The target, a flavin reductase like domain-containing protein from Actinomycetes, has this sequence: MLDTDTFRKVFGSFPTPVAIVTALGSDGEPAGFTCNAFSAVSAAPPLLLLCAGKGSRTLSAILSSGAFAMNFVAHRGRDTALAFAGKTQRKFDGVPWRGGLAGVPVLTEDAVAYAGCTLVETVEAGDHLLLIGRIEESETFAGAAALYQRGEFGRWEPDRRLAVQH
The starting binder, a minibinder of 77 residues, has this one: DSESESKEREKLYKEVVQELKSLIKKAEKKGSEDSKEKKELYERILANLQANYPKAAKYSINALKGLKSYLKWLERQ

This is the structural model for those sequences.
């Protein structure tokens, strides 16, 4: 059986995009966590998936509200993404956001895009739930996307060739 | 959604609310530190569910089934 360290080494061996998944509590209390386990699923209907750890407080908000947002992290937002990966209680302090679908937080300063979703399906998978969301609204923003590999943030940049310089 | 789907959703909502209330009472009686954390989580889930459900949003039957399954998992932890 694969041990946890080897599992983490395998899935840390390549760069991934990063998202902050957000949801809203009953009294306007925002919740969120950092995730790199997500994908587009379908264009028609517009579906995505994400994998959320069963111990996540944000997961309980998603399941009890039926709505969430994916905030696809810009490189400029990497410190926010790091904070949302931790266990702090005041993750949203000092983080600009506005209400989107059903009031769900949209992190406009920290993202290159967001997708506001309704929850349409869940699948139990080990220590996670796989969530299928229908995208109800979205917006893109300027900036380079964040990448994450082996515990470090980087930015995506296309290859280009420069004239030979000395 | 259909009248049949609305009735199924309402029944499932009521079941989840009652299960949450029962879990809160059980955690309250135990009184351990772990049980206090679980009680707070169940209370937050219940409050959120009750606030969001009546807003006539098309709350998914599958989301409620997922929540019900998740509560069973939490209880066994």
């Amino acid at each position: 059986m694969l041990d946890t360290d080897t599992f983490r080494k395998v899935f840390g061996s390549f760069p991934t995009p990063v998202a902050i998944v957000t949801a809203l509590g009953s009294d306007g209390e925002p919740a969120g966590f950092t995730c790199n386990a997500f994908s587009a699923v379908s264009a028609a209907p517009p579906l995505l998936l994400l994998c959320a750890g069963k111990g996540s407080r944000t997961l309980s908000a998603i399941l009890s509200s039926g709505a969430f947002a994916m905030n696809f992290v810009a490189h400029r937002g990497r410190d926010t993404a790091l904070a949302f990966a931790g266990k702090t209680q005041r993750k949203f302090d000092g983080v600009p956001w506005r209400g989107g679908l059903a009031g769900v937080p949209v992190l406009t300063e920290d993202a290159v895009a967001y997708a506001g979703c309704t929850l349409v399906e869940t699948v139990e998978a080990g220590d996670h739930l796989l969530l299928i969301g229908r995208i109800e609204e979205s917006e893109t923003f300027a900036g380079a996307a964040a990448l994450y590999q082996r515990g470090e943030f980087g930015r995506w940049e296309p290859d280009r060739r420069l004239a030979v310089q000395h | 959604d259909s009248e049949s789907e609305s009735k199924e959703r309402e029944k499932l909502y009521k079941e989840v609310v009652q299960e949450l209330k029962s879990l809160i009472k059980k955690a309250e009686k135990k009184g351990s530190e772990d049980s206090k954390e679980k009680k707070e989580l169940y209370e937050r889930i219940l409050a959120n569910l009750q606030a969001n459900y009546p807003k006539a949003a098309k709350y998914s039957i599958n989301a409620l089934k997922g929540l019900k399954s998740y509560l069973k998992w939490l209880e066994r932890q």

Every structure here is a computed model, and every effect reported is read from an interface score that a structure prediction model produces; nothing has been measured in a laboratory.

What does the site on the target look like? Its center is a helix that offers Arg57, Leu59, Ser60, Ala61, Leu63, Ser64 and Ser65, with Lys54 and Gly55 in the loop just before it. On one side lies a strand with Leu24, Gly25 and Ser26; on the other, a strand running from Leu119 through Glu121 and Thr122 to Glu124. So the surface is mixed: greasy leucines, small serines, exposed backbone, and charges of both signs.

The binder meets it with two helices and the loop between them. From helix 2, Ile45, Asn48 and Asn52 face the target's serines. From the loop, Tyr59 hydrogen-bonds to target backbone at Leu63, Ser64 and Ser65. From helix 3, Asn62, Ala63, Leu67, Tyr70 and Trp73 reach from the target's Leu119 strand across to Lys54. This starting design is the first reference, and each mutant is compared with the best design so far.

What happens if a leucine in the middle of helix 3 loses a little length, Leu67 to Val? The substitution is disfavored by the calculation, and the reference stays. In the reference, Leu67 rests against the target's Leu63 and Ser64. With valine the model no longer settles on a reliable placement, so there are no new contacts to read. Valine is smaller, and probably covers less of that nonpolar patch.

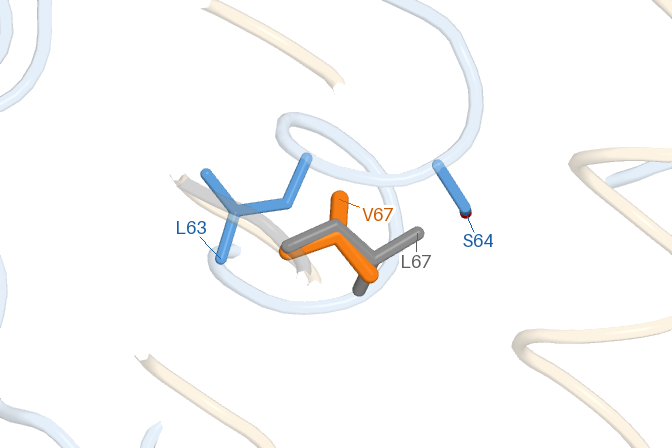
Leu67 to Val, laid onto the earlier design's pose, near the target's Leu63 and Ser64, with the old side chain gray, the new one orange and the target's residues blue. Only one of the repeated predictions is pictured each time, with dashes for its possible hydrogen bonds; a bond that most other predictions lack is treated as absent in the text.

Now consider one hydroxyl group: what does Tyr70 to Phe do, near the end of helix 3? It is predicted to diminish binding, and the reference is unchanged. Tyr70 hydrogen-bonds to the target's backbone at Lys54 and lies against Lys54, Leu59, Ser60 and Leu63. Phenylalanine keeps the ring but cannot make that side-chain hydrogen bond, which may be part of the cost in this design. The mutant's own placement is too uncertain to show more.

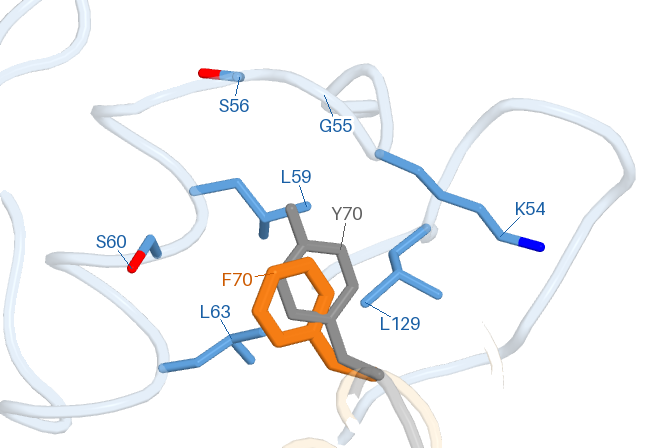
Tyr70 to Phe, with Lys54, Leu59, Ser60 and Leu63 among the target residues drawn.

Lysine is positive, so how does an acid fare beside it? The mutant carries Trp73 to Glu, at the far end of helix 3. The calculation disfavors it, and the reference holds. Trp73 lies against the target's Lys54, and the model finds no dependable arrangement once glutamate replaces it. An opposite charge evidently does not make up for the exchange; the likely loss is the broad aromatic surface that tryptophan lays over the lysine.

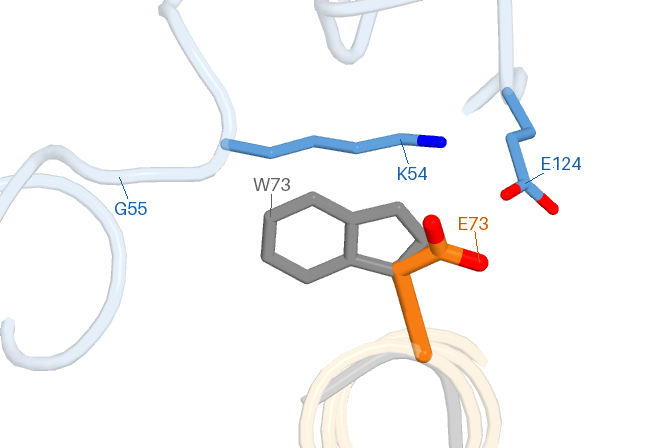
Trp73 to Glu, laid onto the earlier design's pose, with the target's Lys54, Gly55 and Glu124.

Over on helix 2, Arg44 sits close to the target's Arg57. What does Arg44 to Ser change? This substitution is strongly favored by the calculation, and the mutant becomes the new reference. Before, two positive side chains stood near each other. After, the small, neutral Ser44 comes only within loose reach of the target's Ser26, while the binder's Asn48 gains a hydrogen bond to the backbone of Leu24. Relief from like-charge repulsion is the plausible reason, since Ser44 itself touches so little.

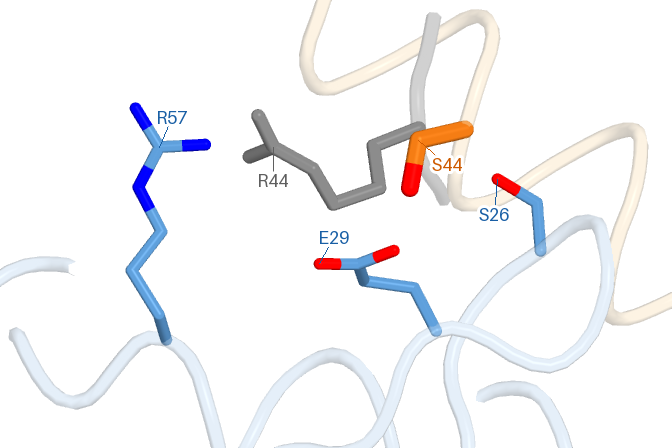
Arg44 to Ser, with the target's Ser26, Glu29 and Arg57.

Can the new reference take three larger changes at once: Leu41 to Phe and Asn48 to Tyr on helix 2, with Tyr70 to Arg on helix 3? Together they are predicted to diminish binding severely, and the reference remains. Leu41 has only slight contact with the target's Ser60, but Asn48 hydrogen-bonds to Ser64 and to the backbone of Leu24, and Tyr70 still bonds to the backbone of Lys54. The model cannot place this mutant with confidence. Arginine near Lys54 would set positive against positive, a possible contributor, but no single substitution can be blamed.

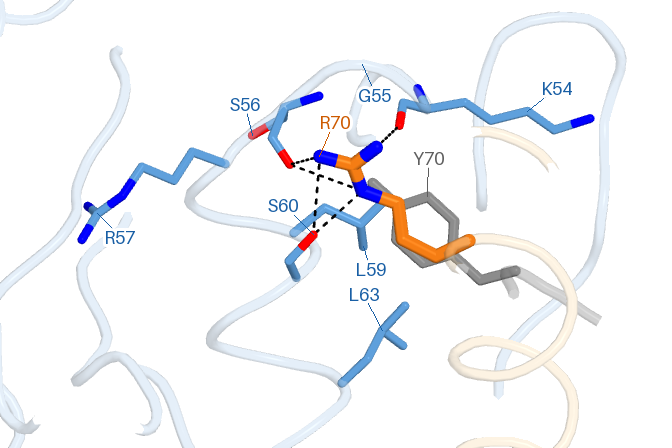
Tyr70 to Arg, with Lys54, Arg57, Leu59 and Leu63 among the target residues drawn.

What of a set that trims one side chain and makes two others greasier: Asn52 to Ser, Lys58 to Leu and Ala63 to Met? The calculation disfavors this mutant by a wide margin, so the reference stands. Yet the contacts look much the same. Ser52 still touches the target's Ser65, Leu58 now lies against Thr118, and Met63 keeps Leu119 while adding Gly66. The one listed loss is the binder's Ser60 moving away from the target's Val120. That seems too little to explain so large a drop, and the three substitutions cannot be separated.

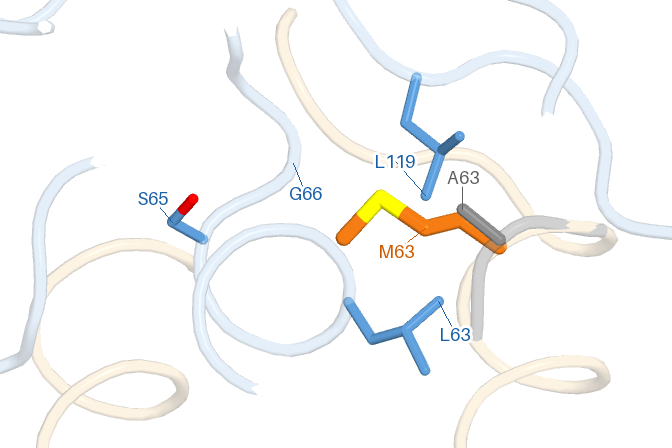
Ala63 to Met, with the target's Leu63, Ser65, Gly66 and Leu119.

Next, the stretch facing the target's strand from Val120 to Glu124: what follows from Ser60 to Gly, Asn62 to Val and Ser69 to Thr? Binding is predicted to be greatly diminished, and the reference is kept. Ser60 had a hydrogen bond to the backbone of Val120, and Gly60 holds nothing steadily. Val62 stays against Glu121 and adds Val120. Thr69 still touches Glu124 but without the hydrogen bond that Ser69 made. Lost polar partners may account for some of the fall, though the shares stay unknown.

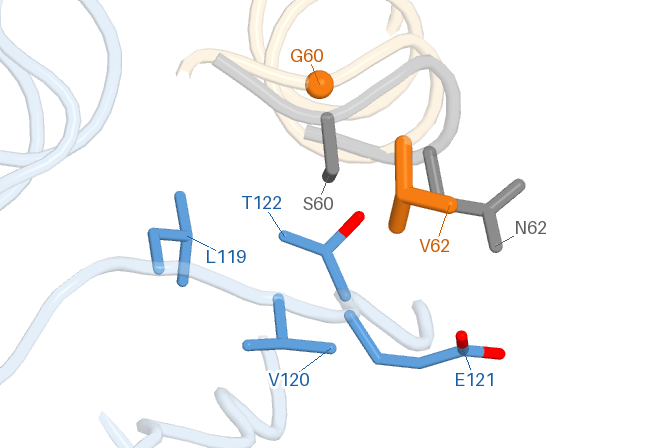
Asn62 to Val and Ser60 to Gly, with the target's Leu119, Val120, Glu121 and Thr122.

Does the interface accept Leu41 to Ser, Ala63 to Phe and Trp73 to Tyr in one mutant? It is heavily disfavored by the calculation, and the reference does not move. Ala63 is a tiny side chain against the target's Leu119, and Trp73 covers Lys54. No trustworthy placement comes back for the mutant. Phenylalanine is far bulkier than alanine and may not fit at position 63, but the other two changes travel with it, so this remains a guess.

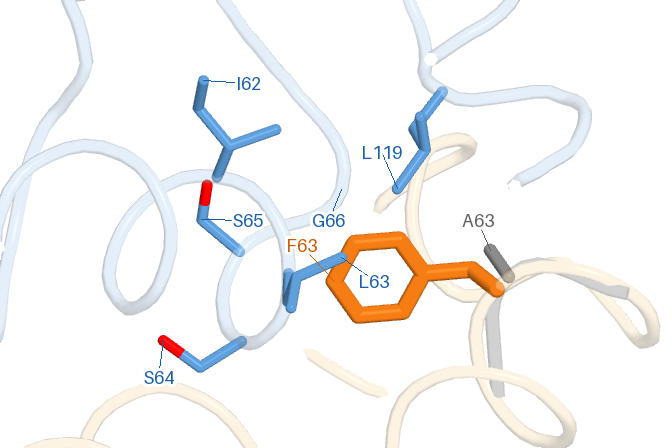
Ala63 to Phe, laid onto the earlier design's pose, with Leu63, Ser64, Gly66 and Leu119 among the target residues drawn.

What if a bare glycine on helix 3 receives a small hydroxyl, Gly66 to Ser, and nothing else changes? The prediction is a large loss, and the reference is retained. That is worth a pause, because the contacts appear to improve: Gly66 has only a faint touch on the target's Thr122, whereas Ser66 rests against Thr122 and hydrogen-bonds to it. The contacts do not explain the result. A new hydrogen bond, by itself, is no guarantee of a better prediction.

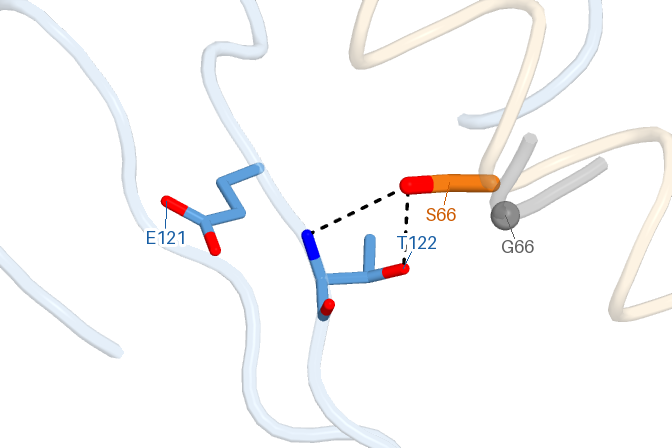
Gly66 to Ser, with the target's Glu121 and Thr122.

Now put Gly66 to Ser in company, with Ala56 to Val in the loop and Tyr70 to Leu on helix 3. How does the trio do? It is favored by the calculation, and this mutant is the new reference. Ser66 again hydrogen-bonds to Thr122 and also lies against the target's Leu63. Val56 just grazes Ser65. Leu70 gives up the hydrogen bond to the backbone of Lys54 but stays against Lys54 itself. Elsewhere, Asn62 gains a hydrogen bond from its backbone to Thr122, while Ser60 and Ala63 lose their holds on Val120 and Leu119. With gains and losses so mixed, the contacts do not settle why the trio wins. What they do show is that the effect of Ser66 depends on its surroundings, and that the hydroxyl of Tyr70 is not indispensable in every version of the design.

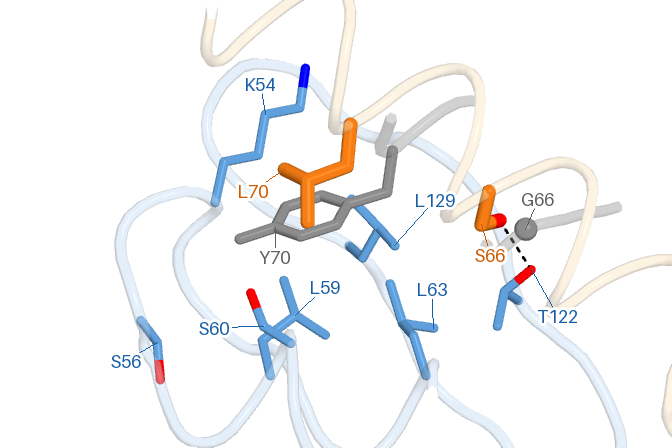
Tyr70 to Leu and Gly66 to Ser, with Lys54, Leu59, Leu63 and Thr122 among the target residues drawn.

How much rests on the amide of Asn48? Take Asn48 to Ala alone. It is predicted to diminish binding by a large amount, and the reference stays in place. Asn48 hydrogen-bonds to the target's Ser64 and to the backbone of Leu24 and Ala61. Ala48 still lies against Ser26 and Ser64 but cannot make any side-chain hydrogen bond. The likely cost is that lost polar network, with little else to replace it.

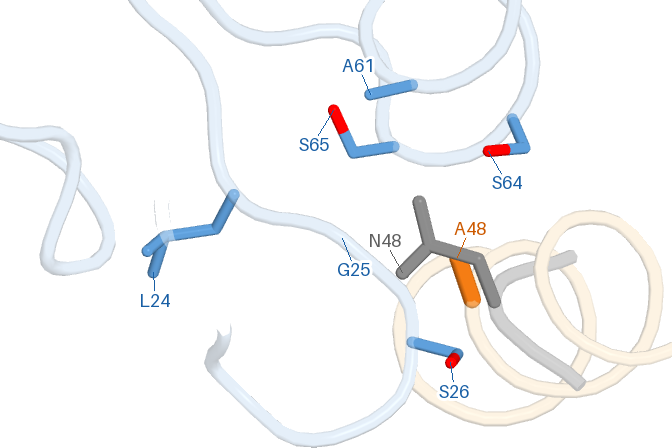
Asn48 to Ala, with Leu24, Ser26, Ala61 and Ser64 among the target residues drawn.

One turn further along helix 2, what does a longer amide do: Asn52 to Gln? This too is disfavored by a wide margin, and the reference is not replaced. Gln52 touches the target's Ser65 just as Asn52 does, and the binder's Ser60 even regains its hydrogen bond to the backbone of Val120. The chemistry is the same and only the length differs, so size may matter here, but the contacts give no clear account.

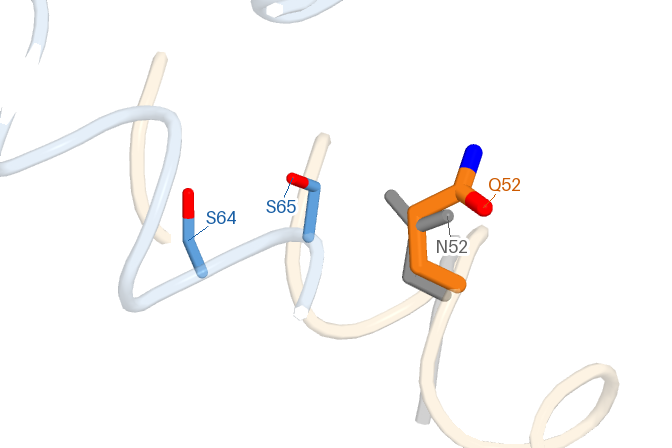
Asn52 to Gln, with the target's Ser64 and Ser65.

And a shorter polar group at the start of helix 3, Asn62 to Ser? The calculation favors it, and the reference now carries Ser62. Asn62 had a hydrogen bond to the target's Glu121, which disappears. In exchange, the side chain of Ser62 hydrogen-bonds to the backbone of Thr122, while its own backbone keeps the bond to Thr122 already in place. Around it, Tyr59 adds a hydrogen bond to the backbone of Gly66, Ser60 recovers the one to Val120, and Ala63 returns to Leu119. A small polar side chain seems to suit this exposed strand.

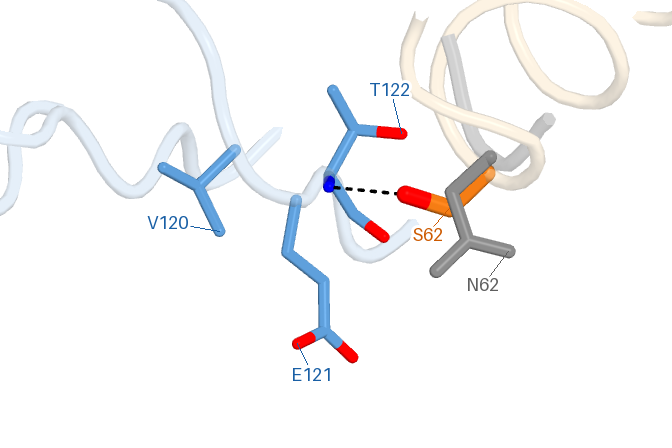
Asn62 to Ser, with the target's Val120, Glu121 and Thr122.

What happens when Ser62 to Leu, Ala63 to Arg and Leu70 to Thr arrive together? Binding is predicted to drop sharply, and the reference survives. Leu62 lies against Glu121 but cannot replace the side-chain hydrogen bond of Ser62. Arg63 makes only passing contact around Leu119. Thr70 leaves Lys54 for Leu63 and Leu129, and hydrogen-bonds to Thr122. The whole binder also sits differently on the target, so these contacts belong to another arrangement, and no one substitution carries the blame.

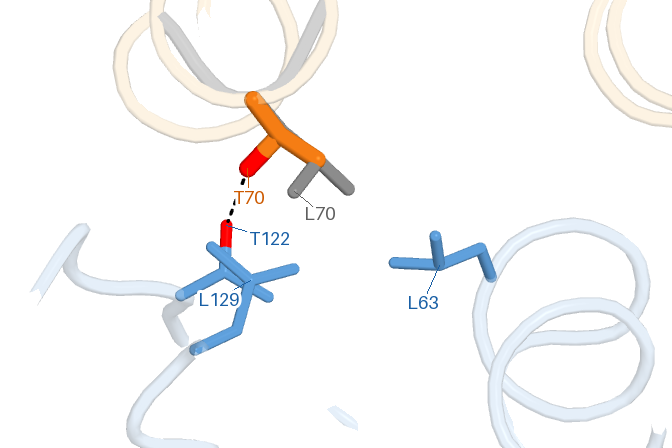
Leu70 to Thr, with the old binder laid onto the new pose and the target's Leu63, Thr122 and Leu129.

Can helix 2 become more polar, through Leu41 to Asp, Ser44 to Asn and Leu49 to Asn? The calculation strongly disfavors the mutant, leaving the reference as it was. In the reference, Ser44 now hydrogen-bonds to the target's Ser26, and Leu49 lies against Ser64 while sharing a backbone-to-backbone hydrogen bond with it. The mutant has no reliable placement. Losing two nonpolar leucines may well hurt, but the separate effects stay hidden.

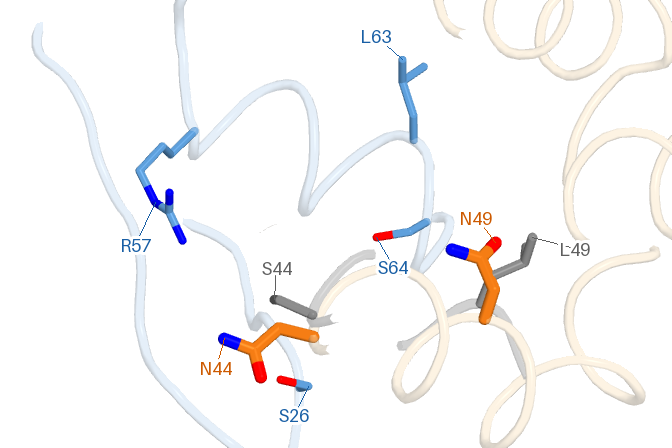
Leu49 to Asn and Ser44 to Asn, laid onto the earlier design's pose, with the target's Ser26, Arg57, Leu63 and Ser64.

What do Leu41 to Phe, Ser44 to Arg and Leu70 to Tyr do, two of which restore residues of the starting design? As a group they are predicted to diminish binding greatly, and the reference is kept. Ser44 gives up its hydrogen bond to Ser26, Leu70 its place against Lys54, and the model offers no dependable substitute. Arginine at 44 puts positive charge back near Arg57, a reasonable suspect, though this mutant alone cannot convict it.

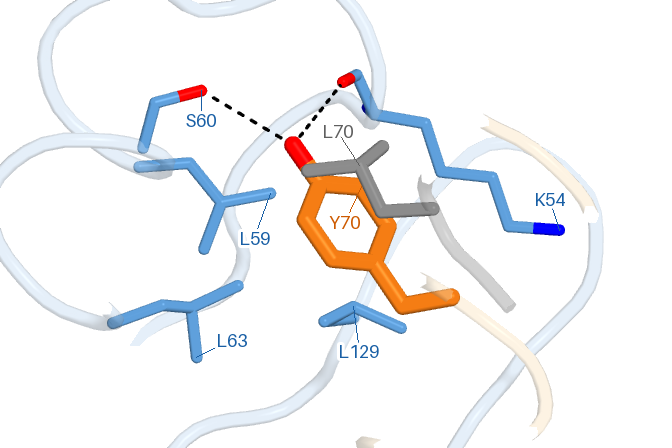
Leu70 to Tyr, with Lys54, Leu59, Leu63 and Leu129 among the target residues drawn.

So what does Ser44 to Arg do with no other change? By itself it is strongly disfavored by the calculation, and the reference stands. The hydrogen bond to Ser26 is gone from any confident model, and a positive side chain again faces the target's Arg57. This is the reverse of the earlier Arg44 to Ser, now in a different background, and the two results agree: like charges are the simplest explanation.

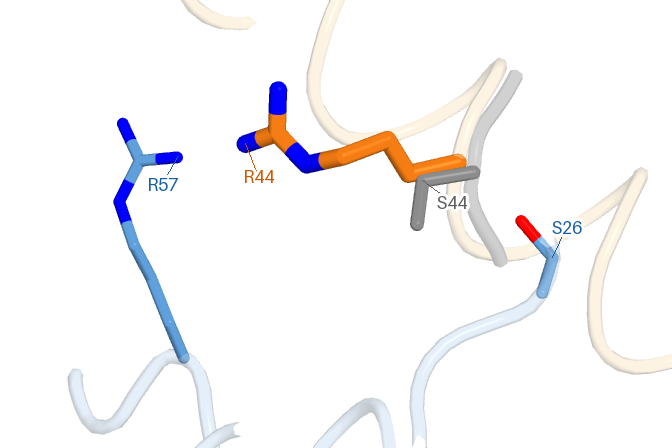
Ser44 to Arg, with the target's Ser26 and Arg57.

The overall best is therefore the mutant that brought in Ser62, which also carries Ser44, Val56, Ser66 and Leu70. It is predicted to be far better than the starting design, with a confidently modelled interface. Its sequence is: DSESESKEREKLYKEVVQELKSLIKKAEKKGSEDSKEKKELYESILANLQANYPKVAKYSISALKSLKSLLKWLERQ

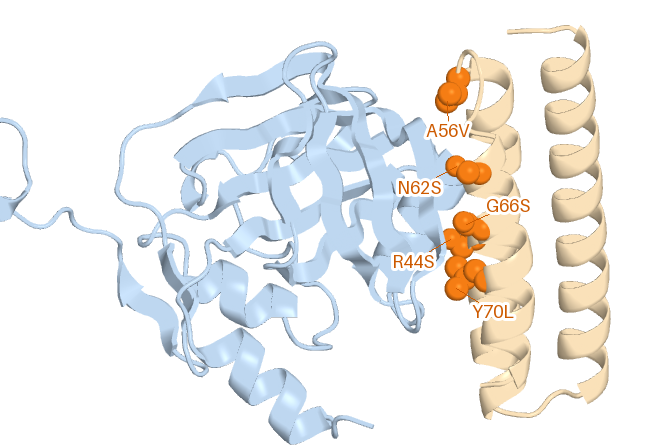
The whole final complex, with the target in pale blue, the binder in pale orange, and the side chains that differ from the start shown as orange spheres.

What, then, does this target want from a binder? Near the target's Arg57 and Ser26, the predictions favor a small, neutral, polar residue such as Ser44, and they speak against arginine in both directions. Facing Leu24, Ser26 and Ser64, they favor Asn48, whose amide reaches side chain and backbone alike; alanine there is costly. At Asn52, even glutamine is poorly tolerated, for reasons the contacts leave open.

Along the Val120 to Thr122 strand, Ser62 is preferred over asparagine, while valine and leucine appear only in losing groups. Beneath Leu119, Ala63 is the safe choice: methionine, phenylalanine and arginine all fail there, though never alone. Against Leu63, Leu67 is preferred over valine. Over Lys54, Trp73 is preferred over glutamate, and tyrosine is unproven because it was tried only in company.

Positions 66 and 70 call for more caution. Ser66 looks harmful alone and acceptable beside Leu70 and Val56, so it is best judged in context. Tyr70 beats phenylalanine in the starting design, yet leucine serves in the best one. Tyr59 bonds to a run of target backbone and was never varied, so keeping it is prudent rather than proven. Above all, the predictions favor avoiding positive charge near Arg57, keeping the polar side chains that meet exposed backbone, and testing changes singly before trusting them together.